A binder for this site on the HicA-family addiction module toxin of Enterobacterales had to cover aromatic and aliphatic side chains while accommodating nearby lysines and the polar backbone of several loops.

Target sequence: MFLKKLTPLKYDEVIRGLKKMGFEIKPKTGTSHEQWVLKNSKGKWVVTVDKHHAPFSRDLIKSMAKQAGLKDRHFHALCRGDATLEDIGFQIIS

Starting nanobody sequence: QLQLVESGGGLVQAGGSLRLSCTASGFAYIMGWFRQGPGKEREFVASIDTINGYTNYADSVKGRFTISRDNAKNTLYLQMNSLKSEDTAVYYCAATTRNPPFIGTSPISYDYWGKGTRVTVSS

Co-folded model of the target and the binder:
Amino acid sequence: MFLKKLTPLKYDEVIRGLKKMGFEIKPKTGTSHEQWVLKNSKGKWVVTVDKHHAPFSRDLIKSMAKQAGLKDRHFHALCRGDATLEDIGFQIIS
Amino acid sequence: QLQLVESGGGLVQAGGSLRLSCTASGFAYIMGWFRQGPGKEREFVASIDTINGYTNYADSVKGRFTISRDNAKNTLYLQMNSLKSEDTAVYYCAATTRNPPFIGTSPISYDYWGKGTRVTVSS
Repeated sequence: MFLKKLTPLKYDEVIRGLKKMGFEIKPKTGTSHEQWVLKNSKGKWVVTVDKHHAPFSRDLIKSMAKQAGLKDRHFHALCRGDATLEDIGFQIIS
Repeated sequence: QLQLVESGGGLVQAGGSLRLSCTASGFAYIMGWFRQGPGKEREFVASIDTINGYTNYADSVKGRFTISRDNAKNTLYLQMNSLKSEDTAVYYCAATTRNPPFIGTSPISYDYWGKGTRVTVSS
């Protein structure tokens, strides 16, 4: 399941992954980059997504995975639709 | 590469107590304990968020085990009280340098592992 190369991700694939994790897009306030925010009892996470760089290459995927708090291959698999949060070993915190 | 070294395992009678230690060579966002009993898969025991102290326990150990951390020493502890024969296992220290917004209860969500320390609970 997680042995695939980090192939490029389309914008819609990244958004799919972020939504599965529970991220919500923050309204723009004078920037060209989207900010996707998740907040829960553990803290706050922000993933920056620049639509103009899609399809996202390996380095950008790794950057977004780090911002999301996930291993690179786990983030990639969520975005591709190859895995659920349970498949990568997590339960959502409300 | 983060290195984790467990210690404190041994033989203890049922009802007894034992404290496991795990020294980390560097920073980790989440540290935890897993265990593997004879013929069983590695299972989650407890975890702690090193920044805010958020803890999580498997149902089977709640009220008996306490996870804690000494930040100055980069050392993780597991205080095990009221030990039962079913607690017999190799106990593994685990850590991740990623900061997930979720509770990680599967081995696949952790990046670094110790070699384990054996705990045997005799009746």

All structures and outcomes were computed rather than measured, with effects on binding inferred from the interfaces of predicted complexes. Numbering is sequential along each chain and follows no antibody scheme. Each design was made from, and compared with, the best so far, called the incumbent.

The first design had valine in place of Pro101, which lay against target Met21, Leu38 and Trp45, and histidine in place of Ile108, which touched target Phe2, His74 and Ile88. It came out far behind in the prediction. Neither new residue could be placed reliably, leaving the cause unclear.

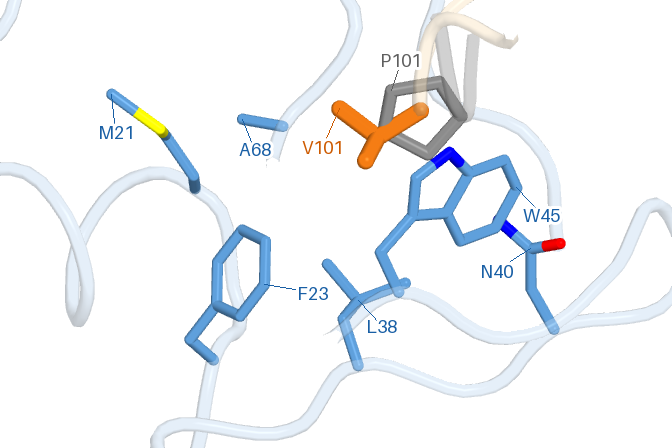
Valine in place of Pro101 near target Met21, Leu38 and Trp45, with the old side chain gray, the new one orange and target residues blue. Dashes in these pictures mark polar contacts in a single prediction; the description keeps to bonds found in a majority of the models.

Phenylalanine in place of Tyr54, which touched target Lys42, accompanied tyrosine in place of Arg98, which contacted target Leu70 and Lys71 and paired with Asp72. The modelled interface improved, and both substitutions were kept. Phe54 additionally reached target Ser41 and Ile93, while Tyr98 stayed against Leu70 and Lys71. The broader packing, with a new backbone hydrogen bond between binder Asn99 and target Gly69, may have outweighed the lost salt bridge.

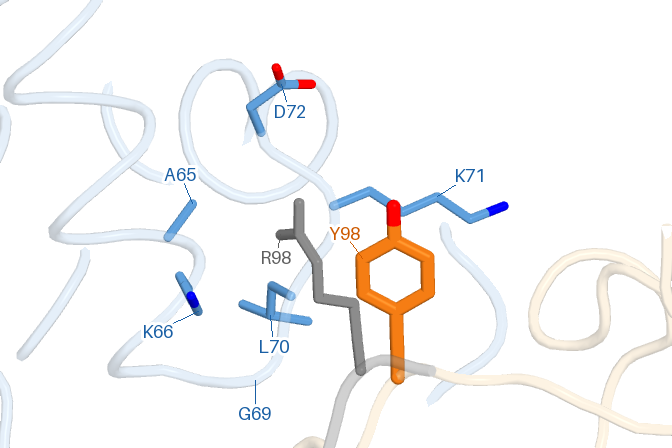
Tyrosine in place of Arg98 near target Leu70, Lys71 and Asp72.

Next came phenylalanine in place of Tyr98, beside target Leu70 and Lys71, and leucine in place of Pro101, beside target Leu38 and Trp45. A much weaker binder was expected. The positions of both new residues were too uncertain to interpret.

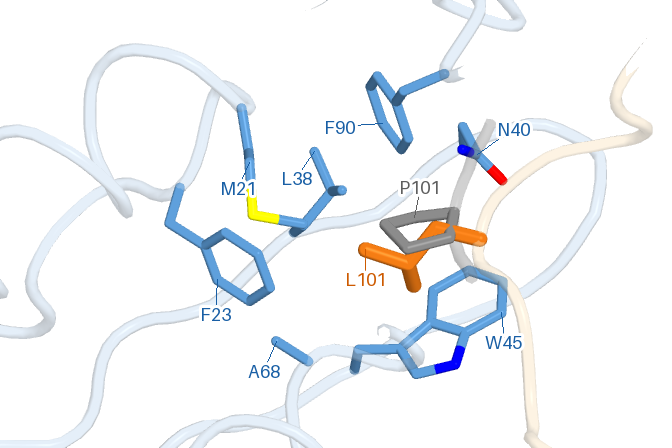
Leucine in place of Pro101 near target Leu38 and Trp45.

Tryptophan in place of Tyr98, at the same target leucine and lysine, was combined with methionine in place of Ser109, which touched target Phe90. The modelled interface deteriorated sharply. Trp98 only grazed the target and Met109 shifted to target Gly89, suggesting that one or both larger side chains fitted poorly.

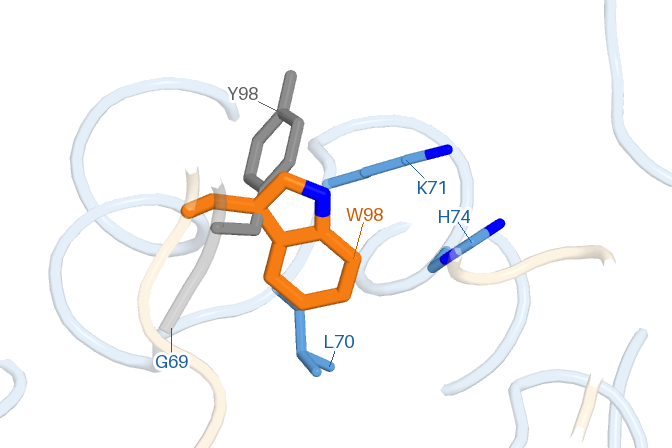
Tryptophan in place of Tyr98 near target Gly69, Leu70 and Lys71.

Another design put arginine in place of Asp49, the salt-bridge partner of target Lys42, and aspartate in place of Tyr98, the neighbor of target Leu70 and Lys71. It fell behind in the prediction. Asp98 paired with Lys71, but Arg49 brought a positive charge against Lys42, a plausible source of repulsion.

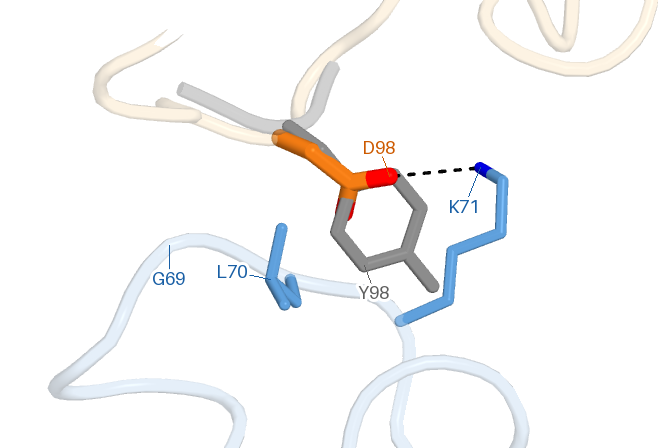
Aspartate in place of Tyr98 near target Leu70 and Lys71.

Serine in place of Pro100, which rested on target Gly69, Leu70 and Phe90, came with aspartate in place of Ser106, which touched target Gly89. The result was expected to be a weaker binder. Asp106 retained its contact, but Ser100 packed against Phe90 alone, so reduced nonpolar coverage may have contributed.

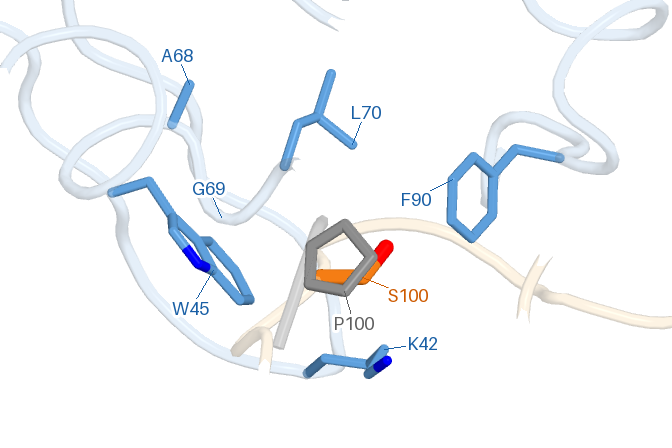
Serine in place of Pro100 near target Gly69, Leu70 and Phe90.

Glutamate was put in place of Asn99, which hydrogen-bonded to target Lys42, Trp45 and Gly69, and valine in place of Pro101, which lay on target Leu38 and Trp45. This pair trailed far behind in the prediction. No dependable arrangement emerged to explain why.

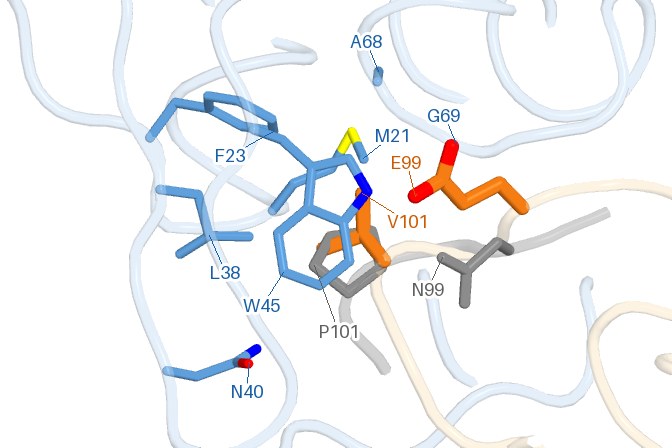
Valine in place of Pro101 and glutamate in place of Asn99 near target Leu38, Trp45 and Gly69.

Leucine was introduced in place of both Ile103, which touched target Ile93 and bonded to the Gln91 backbone, and Gly104, which scarcely reached target Gly89 and Phe90. The design came out ahead in the prediction and became the incumbent. Leu103 kept its predecessor's contacts and added packing against Gln91, while Leu104 settled on Phe90. The extra nonpolar contact probably offset losses elsewhere, including the salt bridge from binder Asp49 to target Lys42.

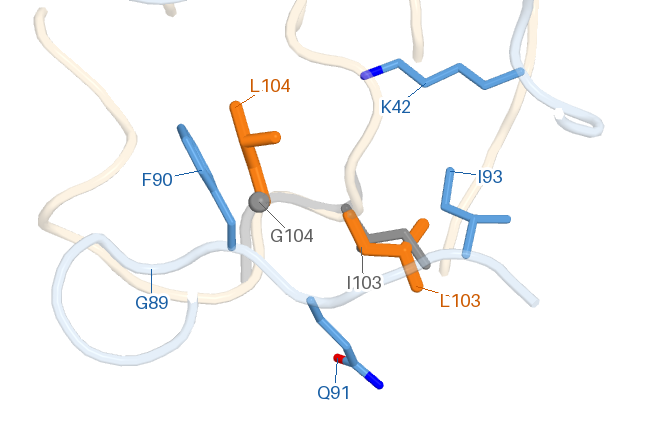
Leucines in place of Ile103 and Gly104 near target Phe90, Gln91 and Ile93.

Valine in place of Thr105, which brushed target Gly89 and Gln91, was paired with glycine in place of Ser106, which lay against Gly89. The modelled interface improved, and the pair was carried forward. Both new residues formed backbone hydrogen bonds with Gly89, perhaps because glycine's flexibility let the two main chains align.

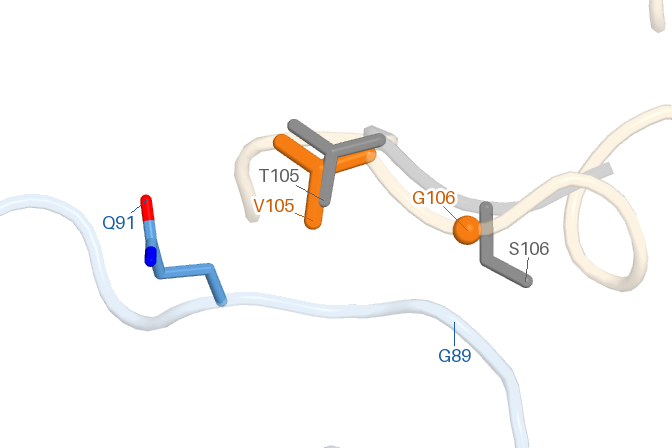
Valine in place of Thr105 and glycine in place of Ser106 near target Gly89 and Gln91.

The following design had isoleucine in place of Phe102, which sat among target Met21, Leu85, Phe90 and Ile92, and alanine in place of Leu103, which covered target Gln91 and Ile93. It was expected to bind much more weakly. Ile102 reached only Phe90 and Ala103 kept only a backbone bond, consistent with too little side chain to cover this patch.

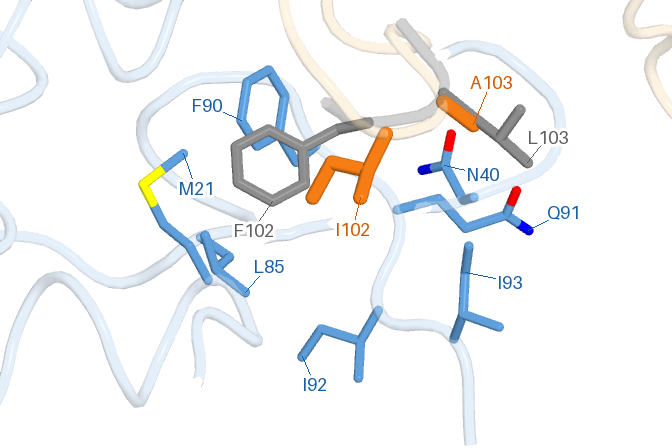
Isoleucine in place of Phe102 and alanine in place of Leu103 near target Met21, Phe90 and Ile93.

Tyrosine in place of Pro100, then on target Leu70 and Phe90, accompanied phenylalanine in place of Pro101, on target Phe23, Leu38 and Trp45. A large deterioration of the modelled interface followed. The rings retained those partners, but binder Asn99 lost its backbone bonds to target Trp45 and Gly69, suggesting a distorted loop.

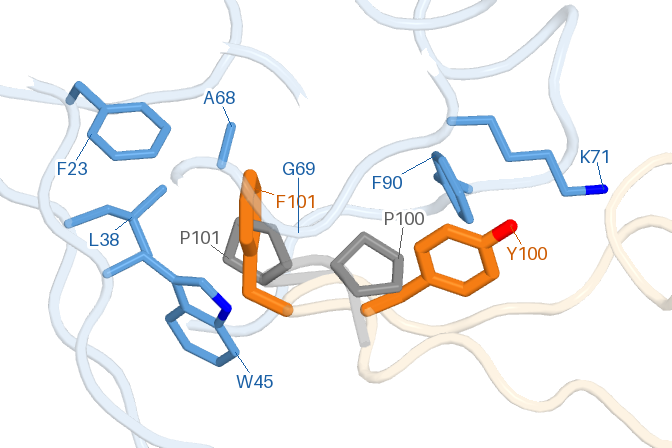
Tyrosine in place of Pro100 and phenylalanine in place of Pro101 near target Phe23, Trp45 and Phe90.

Threonine was tried in place of both Pro101, in that same pocket, and Leu104, on target Phe90. The prediction put this design far behind. Thr104 still touched Phe90, and Thr101 gained hydrogen bonds to target Ala68 and Gly69. Binder Asn99 again lost both backbone bonds, so the new ones may have come at the expense of loop geometry.

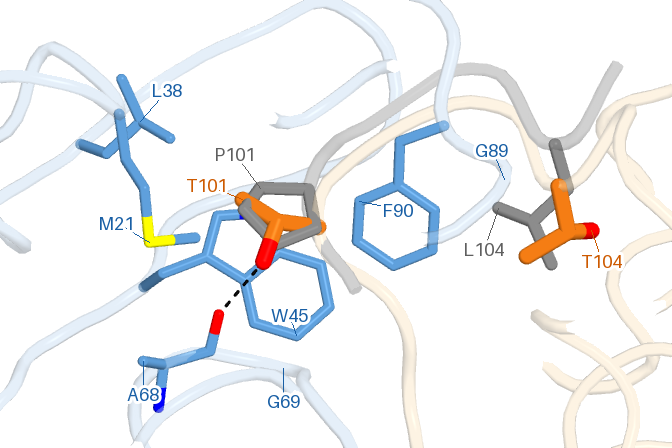
Threonines in place of Pro101 and Leu104 near target Trp45, Ala68 and Phe90.

Aspartate in place of Tyr98, still against target Leu70 and Lys71, was now joined by leucine in place of Ile108, which touched target Ile88. The design came out about level in the prediction, and the incumbent stayed. Leu108 made only glancing contact, while a salt bridge from Asp98 to Lys71 may have compensated for lost packing.

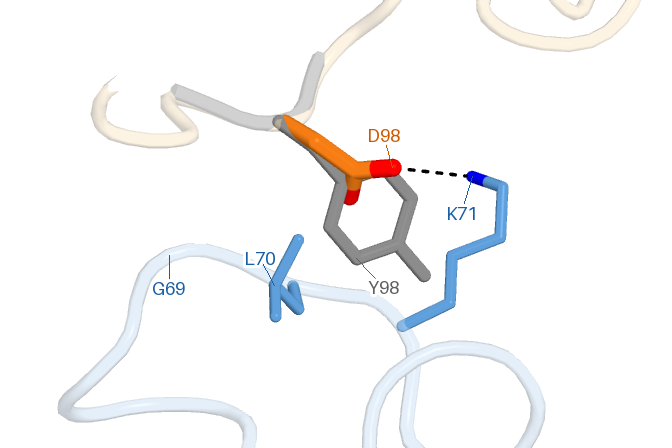
Aspartate in place of Tyr98 near target Gly69, Leu70 and Lys71.

Threonine in place of Pro101, beside target Phe23, Leu38 and Trp45, was also combined with valine in place of Leu104, beside target Phe90. The modelled interface deteriorated greatly. Val104 kept its contact, while Thr101 bonded to the target backbone but left Phe23. Those polar contacts were apparently a poor exchange for the proline ring, although the shorter residue at 104 could also have mattered.

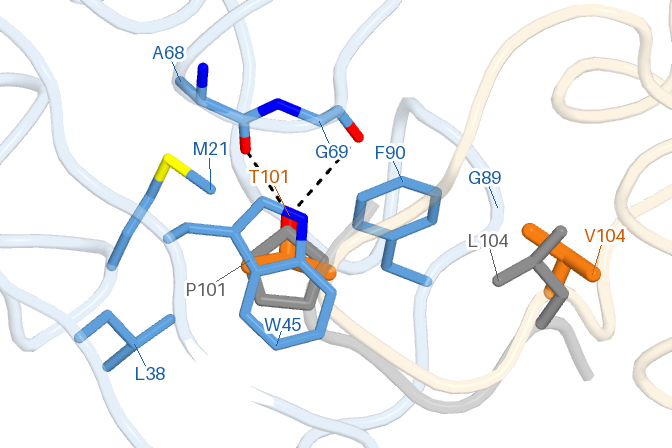
Threonine in place of Pro101 and valine in place of Leu104 near target Trp45, Gly69 and Phe90.

Tryptophan in place of Pro101, in the same pocket, came with glutamate in place of Asp111, which paired with target Lys71. Much weaker binding was expected. Trp101 spread onto target Met21, Leu85 and Phe90, but binder Phe102 lost Met21 and Glu111 had no lasting partner. Crowding, the missing salt bridge or both could have been responsible.

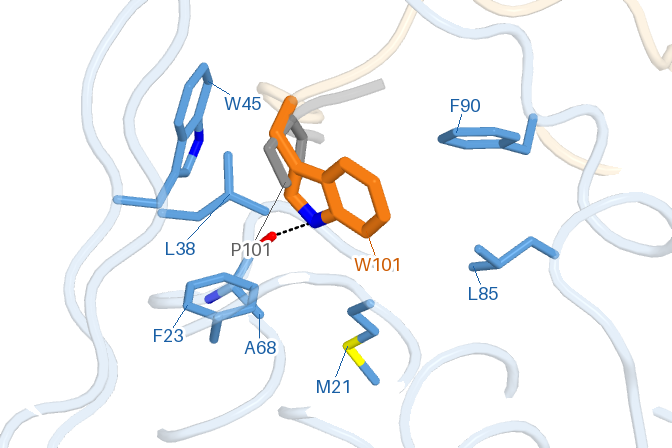
Tryptophan in place of Pro101 near target Met21, Trp45 and Phe90.

Serine was put in place of Phe102, amid target Met21, Leu85, Phe90 and Ile92, and valine in place of Leu104, on Phe90. The design landed far behind in the prediction. Of those four partners Ser102 kept only Phe90, which Val104 no longer reached, probably leaving nonpolar surface uncovered.

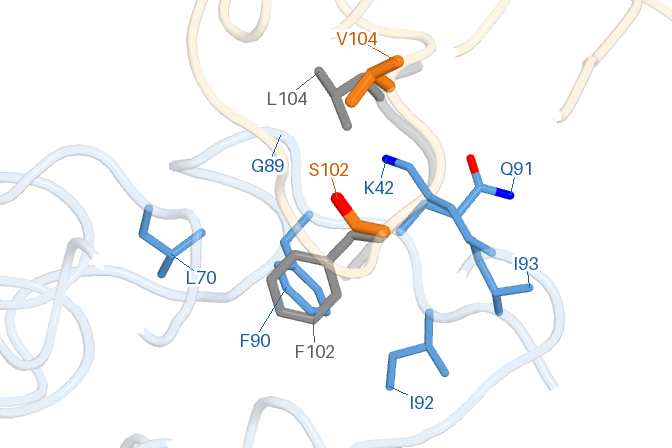
Serine in place of Phe102 and valine in place of Leu104 near target Phe90, Gln91 and Ile92.

Leucine was used in place of both Phe102, in that nonpolar cluster, and Ile108, on target Ile88. Predicted binding was essentially unchanged, and neither substitution was adopted. Leu102 retained target Leu85, Phe90 and Ile92, and Leu108 retained Ile88, suggesting that position 102 needed hydrophobic reach more than aromaticity.

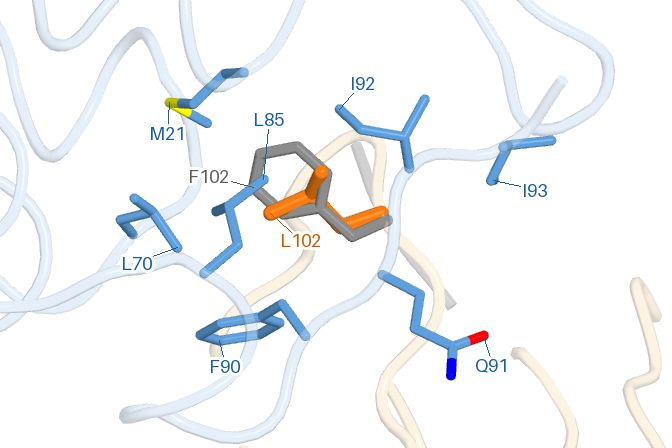
Leucine in place of Phe102 near target Leu85, Phe90 and Ile92.

Asparagine in place of Pro100, which covered target Leu70 and Phe90, accompanied glutamine in place of Ser109, which touched target Gly89 and Phe90. The modelled interface deteriorated markedly. Gln109 added hydrogen bonds to target His74 and Ile88, but Asn100 left both nonpolar partners and binder Asn99 lost its backbone bonds, probably the greater cost.

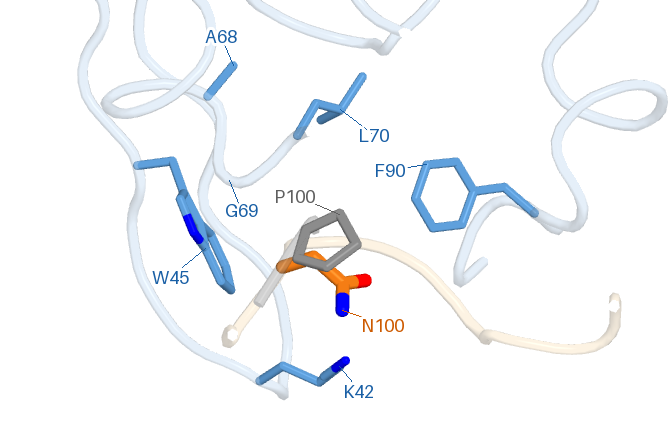
Asparagine in place of Pro100 near target Gly69, Leu70 and Phe90.

The best design overall carried Phe54, Tyr98, Leu103, Leu104, Val105 and Gly106. It came out far ahead of the starting nanobody in the prediction, with a confidently modelled interface.

Final sequence: QLQLVESGGGLVQAGGSLRLSCTASGFAYIMGWFRQGPGKEREFVASIDTINGFTNYADSVKGRFTISRDNAKNTLYLQMNSLKSEDTAVYYCAATTYNPPFLLVGPISYDYWGKGTRVTVSS

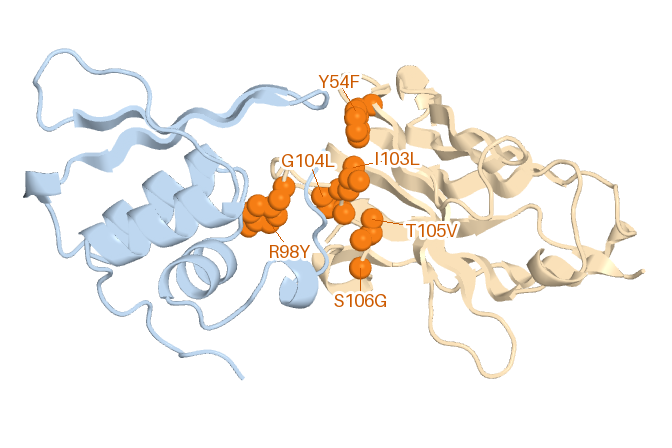
The final complex, with the target pale blue, the binder pale orange and side chains that differ from the start as orange spheres.

The predictions favored a binder loop that combined nonpolar packing with backbone hydrogen bonds. At its center, Pro100 covered target Leu70 and Phe90, Pro101 fitted against target Phe23, Leu38 and Trp45, and phenylalanine or leucine at 102 reached target Leu85, Phe90 and Ile92. Leucines at 103 and 104 extended the packing, while the backbones of binder Asn99, Leu103, Val105 and Gly106 bonded to the target's main chain. Around this core, the favored binder had phenylalanine at 54, with tyrosine or aspartate at 98 and aspartate at 111 facing target Lys71.

The predictions disfavored replacing either proline, even where contacts were gained. They also went against designs with isoleucine or serine at 102, tryptophan at 98, or arginine at 49 beside target Lys42. Because substitutions always came in pairs, each of these single-position preferences remains an inference.